# Reading a minibinder interface on a macroglobulin domain

A loop tyrosine, touched by both helices of the starting minibinder, marks our site on the macroglobulin domain-containing protein of a Chloroflexota bacterium.

Target sequence: MGVHLVPVNVQPGQPYWKLVEARWNDEREAQGKHHIYVKVLDENGNPLSGQRVVFAWANGQDVKTTREARPSEYPVAFPMYAVLGSYSVYIEGLPSDKIMGLGLGDIERPNYTIHTCFYLTFQKMVK

Starting binder: SDEEIEEAKDILDDIMHKILDVIQALKDGAEEGVEGLAEIIEILEDIVSKLQSAYVALDRLLQ

The predicted pose of the binder on its target:
Amino acid sequence: MGVHLVPVNVQPGQPYWKLVEARWNDEREAQGKHHIYVKVLDENGNPLSGQRVVFAWANGQDVKTTREARPSEYPVAFPMYAVLGSYSVYIEGLPSDKIMGLGLGDIERPNYTIHTCFYLTFQKMVK
Amino acid sequence: SDEEIEEAKDILDDIMHKILDVIQALKDGAEEGVEGLAEIIEILEDIVSKLQSAYVALDRLLQ
């Protein structure tokens, strides 16, 4: 089971959160980090503060709120302690794309000792 | 205090990493043909998942 997108279905004119970037850093690139990093943008690509990012797994969820950030920053970080297949992410408040199956290990091979990172960008869109 | 909460989070992080090391060693053994490890692996995975929920609860106190 790999990382996959569950796109949201909305009516024309309805605002929603679209996943516009999903980037993965392998063990070398991550340099010991094992996090999901998230930023949230408005319709024009400007960072939004106060947005509630939901991270969900088998025994819980966490909600982290975006802080004020520069365009290149990912203001939300969530540490992973479970292998690929374990975590999902979406933005609260509007209909949102959901990315599922995130976790530790190579993108194709789960492994609890391989520390990798994901970088996600959600952007407000109107269909 | 925020210092006590951060210390508790660090302890949970350390415990989770130690358990993850054990889980991986067990999965490696199973891949090499050792039988009977699946149930223990599942129990440990569930323990780590619950510890992560506790970690998250502590982290929320700092926000």

That tyrosine is the target's Tyr81. Binder helix 1 also meets the target's Tyr112 loop, while helix 2 crosses strands bearing Trp57, Asp62 and Lys64. Every structure and binding effect here comes from computation rather than measurement. Each mutant is made from, and compared with, the template, our best binder so far.

## Glutamate 31 to aspartate, arginine 60 to alanine

Q: Should we prioritize this mutant?

A: No particular reason; predicted binding is about unchanged. Position 31 hardly reaches the target. Alanine gives up a salt bridge to target Asp62 and a hydrogen bond to Gln61's backbone, so these seem dispensable.

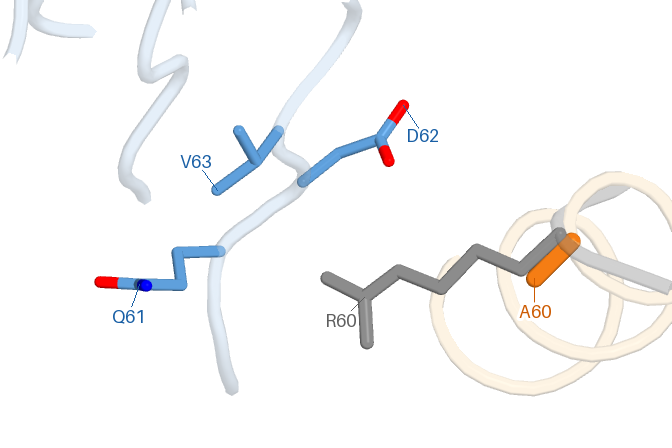
Arginine 60 (gray, old) to alanine (orange, new), with target Gln61, Asp62 and Val63 (blue). The close-ups each come from a single predicted structure, whose polar contacts are dashed; a bond that most other predictions lack is treated as absent in the text.

## Aspartate 13 to isoleucine, isoleucine 23 to proline

Q: Do these mutations favour binding or disfavour it?

A: They disfavour it, by prediction. No reliable bound structure emerges. Isoleucine cannot keep aspartate's hydrogen bond to target Tyr81, and proline may disrupt helix 1.

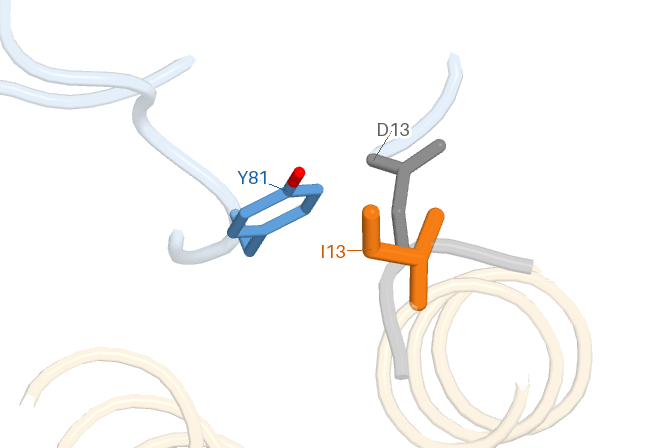
Aspartate 13 to isoleucine, with target Tyr81.

## Glutamate 31 to serine, tyrosine 55 to tryptophan

Q: Is this pair worth it?

A: Not for binding; little change is expected. Tryptophan rests against target Pro79 as tyrosine does, suggesting either ring serves. Serine makes no lasting contact.

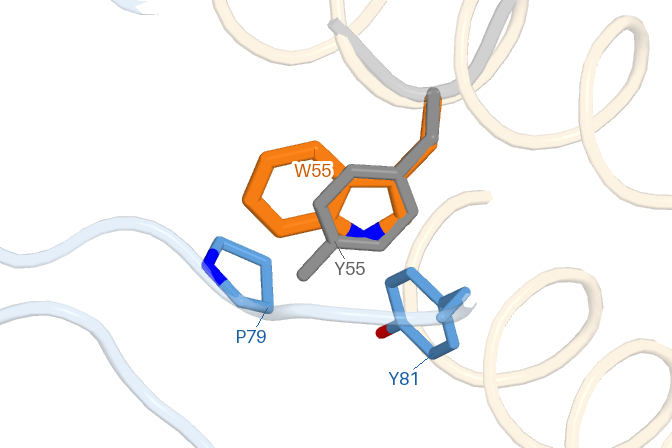
Tyrosine 55 to tryptophan, with target Pro79 and Tyr81.

## Glutamine 24 to arginine, arginine 60 to alanine

Q: Good or bad for binding?

A: Neither, as modelled. Position 60 again loses its bonds, and position 24 its hydrogen bond to target Tyr112's backbone. New bonds from binder Lys27 to that loop may compensate.

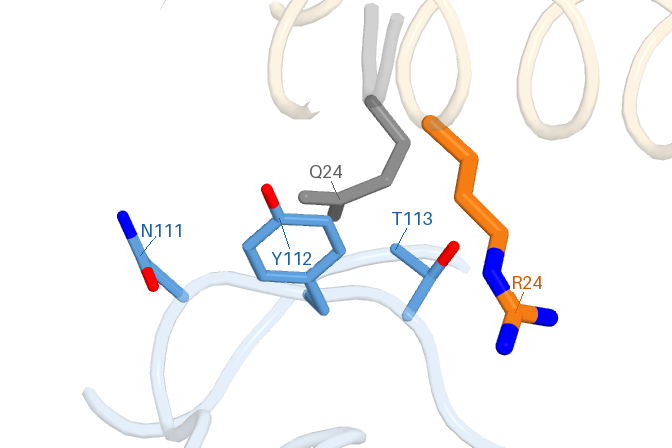
Glutamine 24 to arginine, with target Asn111, Tyr112 and Thr113.

## Leucine 20 to asparagine, arginine 60 to histidine

Q: Does this mutant deserve priority?

A: Yes; predicted binding rises greatly, and it becomes the template. Leucine merely lies against target Tyr81 and Tyr112, whereas asparagine hydrogen-bonds to Tyr81's backbone while still touching Tyr112. Histidine replaces arginine's contacts with a hydrogen bond to target Asp62. Satisfying a backbone polar group may explain the gain, but neither mutation is tested alone.

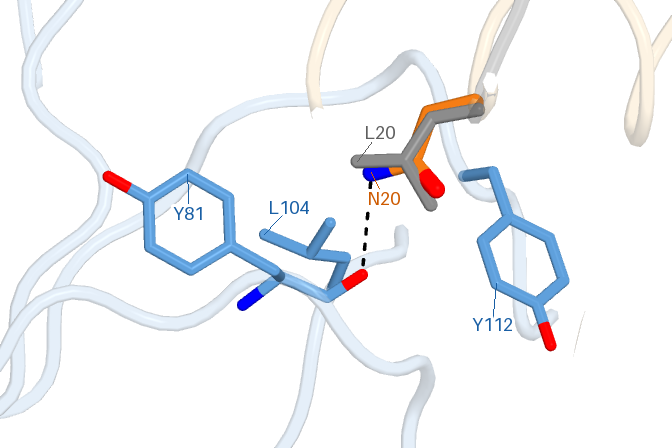
Leucine 20 to asparagine, with target Tyr81, Leu104 and Tyr112.

## Glutamine 24 to glutamate, glutamate 45 to leucine

Q: Is binding favoured or disfavoured?

A: Disfavoured, in the prediction. Glutamate retains glutamine's contacts but brings a charge that may be costly to bury. Leucine touches target Val83 and Tyr112 but forfeits the hydrogen bond to Tyr112.

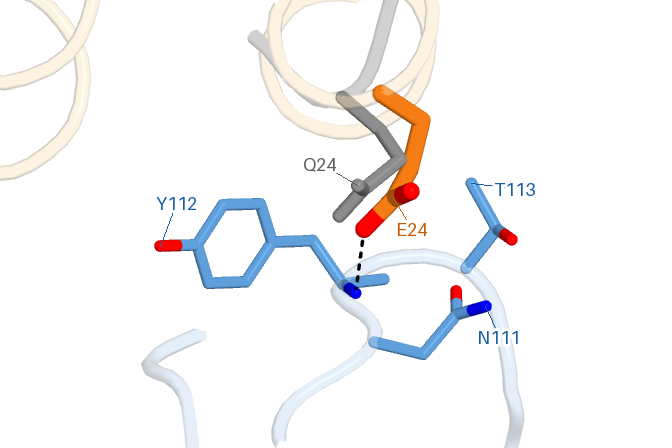
Glutamine 24 to glutamate, with target Asn111, Tyr112 and Thr113.

## Serine 1 to asparagine, glutamine 24 to aspartate

Q: Worth making?

A: Probably not; binding is predicted to fall. Position 1 stays off the target. Aspartate adds hydrogen bonds to target Thr113, though binder Lys27 stops leaning on target Tyr112. Again, negative charge may suit this loop poorly.

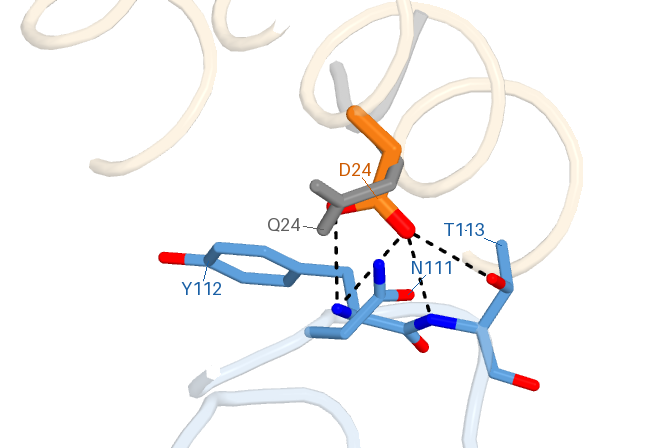
Glutamine 24 to aspartate, with target Asn111, Tyr112 and Thr113.

## Glutamine 24 to asparagine, glutamate 45 to glycine

Q: Is this good for binding, or bad?

A: Neither, by computation. Asparagine hydrogen-bonds to target Thr113 without aspartate's charge, perhaps offsetting the contacts with target Tyr112 that glycine abandons.

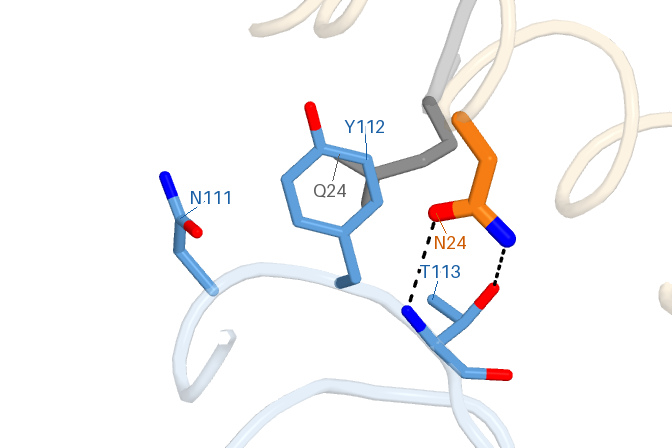
Glutamine 24 to asparagine, with target Asn111, Tyr112 and Thr113.

## Alanine 8 to glutamine, isoleucine 23 to leucine

Q: Should we prioritize these mutations?

A: Yes; predicted binding rises, and both enter the template. Position 8 makes no steady contact. Leucine, like isoleucine, meets target Tyr112, while binder Gln24 and Val48 now settle against target Tyr112 and Tyr81, respectively. Better fit may contribute, as may leucine's greater preference for helices.

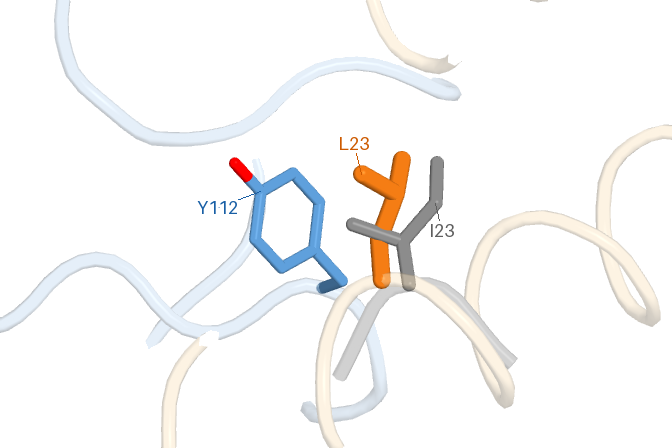
Isoleucine 23 to leucine, with target Tyr112.

## Glutamine 52 to glycine, valine 56 to isoleucine

Q: Does this pair favour binding or disfavour it?

A: It strongly disfavours modelled binding. Glutamine nestles among target Trp57, Tyr81 and Tyr87, hydrogen-bonding to Tyr87 and Pro79's backbone. Glycine loses all of this and may loosen the helix. Isoleucine preserves valine's contacts, making glycine the likelier cause.

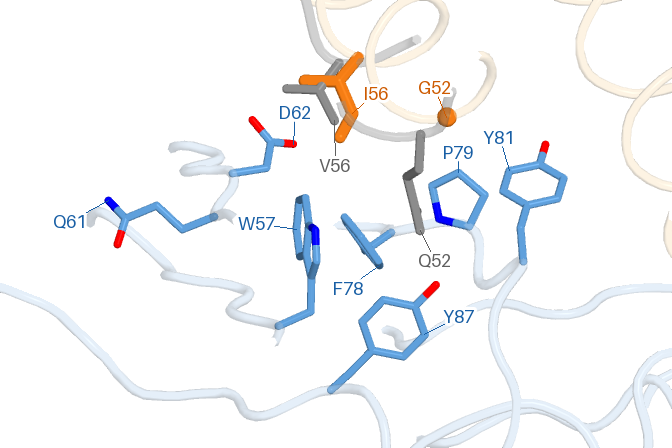
Glutamine 52 to glycine and valine 56 to isoleucine, with target Trp57, Asp62, Pro79, Tyr81 and Tyr87.

## Aspartate 2 to asparagine, serine 53 to asparagine

Q: Are these worth trying?

A: Probably, yes. A gain is predicted, and this becomes the template. The contacts do not explain it: position 2 has none, position 53 keeps its hydrogen bond to target Asn59's backbone, and binder Ser49 lets go of that residue.

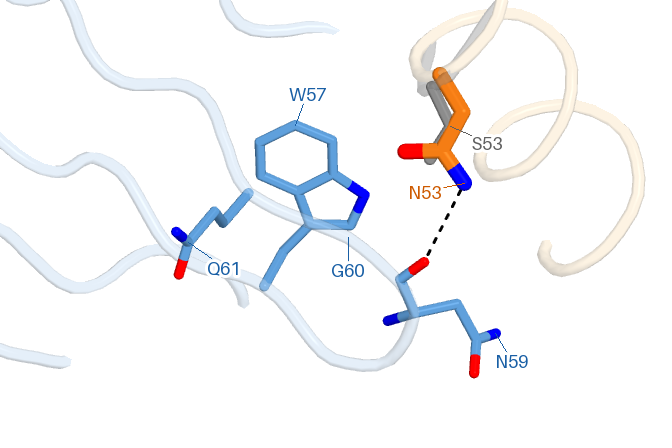
Serine 53 to asparagine, with target Trp57, Asn59, Gly60 and Gln61.

## Leucine 23 to valine, histidine 60 to glutamine

Q: Good or bad for binding?

A: Bad, as predicted. The shorter valine still reaches target Tyr112, but binder Gln24 and Lys27 lose contacts with that loop. Glutamine drops the hydrogen bond to target Asp62. Either mutation could be responsible.

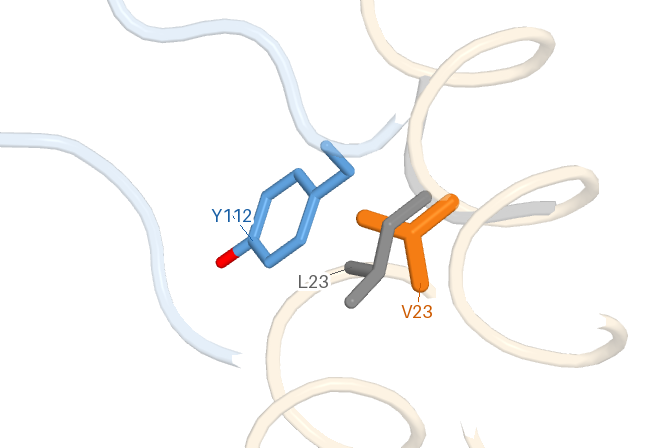
Leucine 23 to valine, with target Tyr112.

## Leucine 23 to tryptophan, aspartate 59 to serine

Q: Should this mutant be a priority?

A: No; predicted binding falls sharply. The binder cannot be placed with confidence. Tryptophan may crowd target Tyr112, and serine cannot form aspartate's salt bridge with target Lys64.

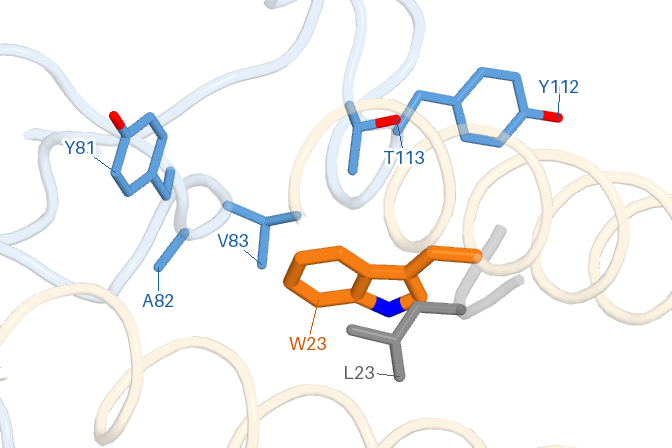
Leucine 23 to tryptophan, with target Tyr81, Val83 and Tyr112.

## Glutamate 45 to glutamine, aspartate 46 to glutamate

Q: Do these favour binding or disfavour it?

A: Neither, the prediction suggests. Glutamine still hydrogen-bonds to target Tyr112, so charge seems unnecessary there. Position 46 loses its bond to target Asn59 at no evident cost.

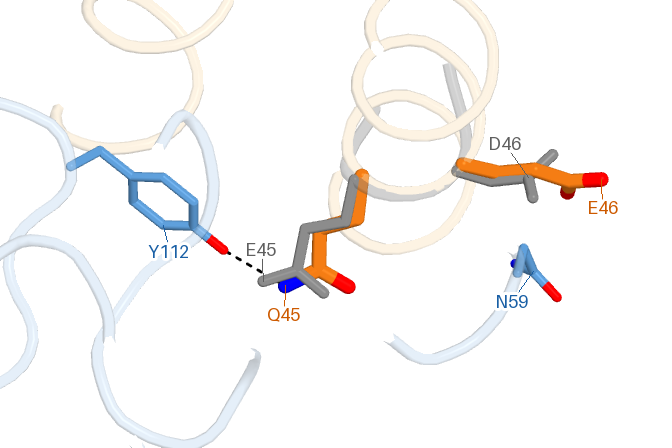
Glutamate 45 to glutamine and aspartate 46 to glutamate, with target Asn59 and Tyr112.

## Glutamine 24 to tryptophan, histidine 60 to asparagine

Q: Is this mutant worth making?

A: Probably not; a large fall in binding is expected. Tryptophan covers the same target loop without bonding to Tyr112's backbone, and asparagine only grazes target Asp62. Arginine at 24 also lacks that backbone bond yet is tolerated, so ring bulk or losing histidine may matter more.

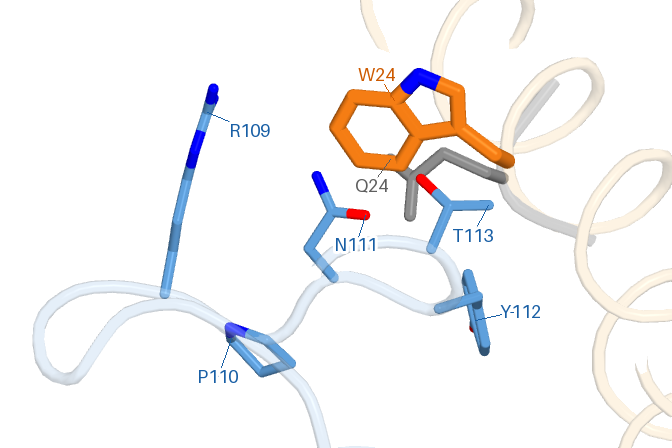
Glutamine 24 to tryptophan, with target Asn111, Tyr112 and Thr113.

## Valine 56 to alanine, aspartate 59 to glutamate

Q: Good for binding, or bad?

A: Neither, as computed. Alanine still touches target Asp62. Glutamate, like aspartate, sits near that like charge while pairing with target Lys64, so either acid apparently serves.

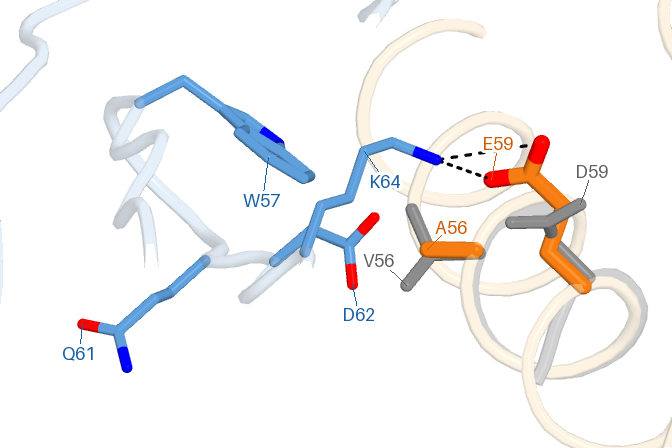
Valine 56 to alanine and aspartate 59 to glutamate, with target Trp57, Asp62 and Lys64.

## Leucine 23 to asparagine, isoleucine 41 to phenylalanine

Q: Would you prioritize this pair?

A: No; predicted binding falls. Both new side chains touch target Tyr112, but binder Gln24, Lys27 and Val48 lose contacts, as with valine at 23. Leucine may help seat the surrounding interface.

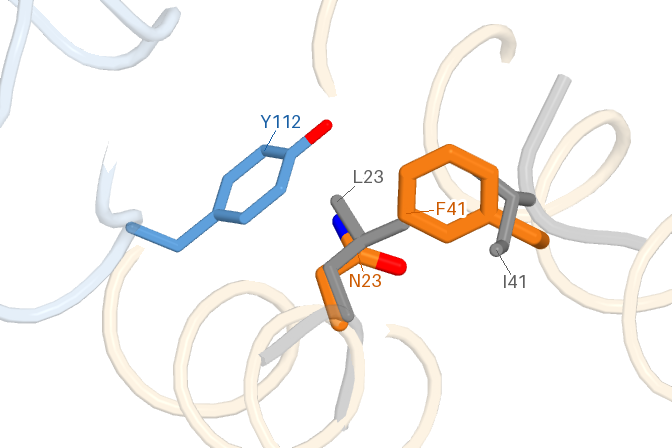
Leucine 23 to asparagine and isoleucine 41 to phenylalanine, with target Tyr112.

## Glutamate 45 to glycine, aspartate 59 to lysine

Q: Is binding favoured or disfavoured here?

A: Strongly disfavoured, by prediction, and the bound arrangement is uncertain. Glycine at 45 is tolerated in an earlier mutant, so suspicion falls on lysine, which could repel target Lys64.

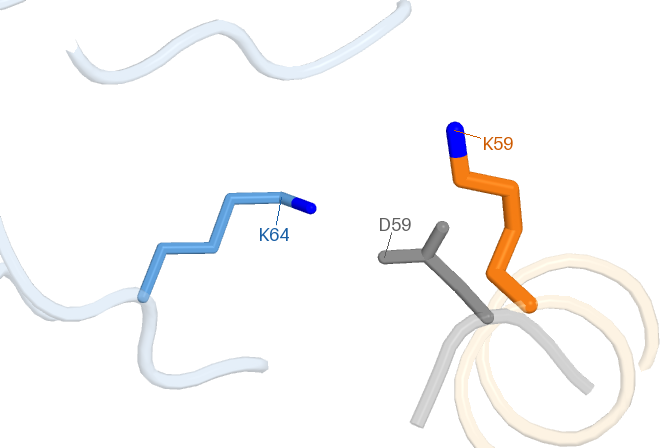
Aspartate 59 to lysine, with target Lys64.

## What this target wants

The best design is the template carrying Asn2, Gln8, Asn20, Leu23, Asn53 and His60. It is predicted to bind far better than the start, through a confidently modelled interface.

Final binder: SNEEIEEQKDILDDIMHKINDVLQALKDGAEEGVEGLAEIIEILEDIVSKLQNAYVALDHLLQ

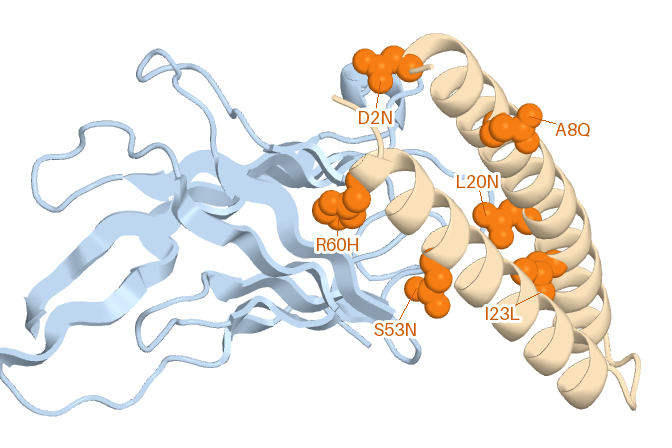
The final complex, with the target pale blue, the binder pale orange and mutated side chains as orange spheres.

Because mutations come in pairs, individual preferences remain inferences. On binder helix 1, the predictions favour asparagine at 20 to bond with target Tyr81's backbone, leucine at 23 against target Tyr112, and a neutral amide at 24. On helix 2, they favour glutamine at 52 among the target's aromatic rings, asparagine at 53, an acid at 59 facing target Lys64, and histidine at 60 beside target Asp62. Binder positions 31, 46, 55 and 56 appear more forgiving.

The predictions argue against acids or tryptophan at 24, glycine at 52, losing the negative charge at 59, and proline or smaller, polar or much bulkier side chains at 23.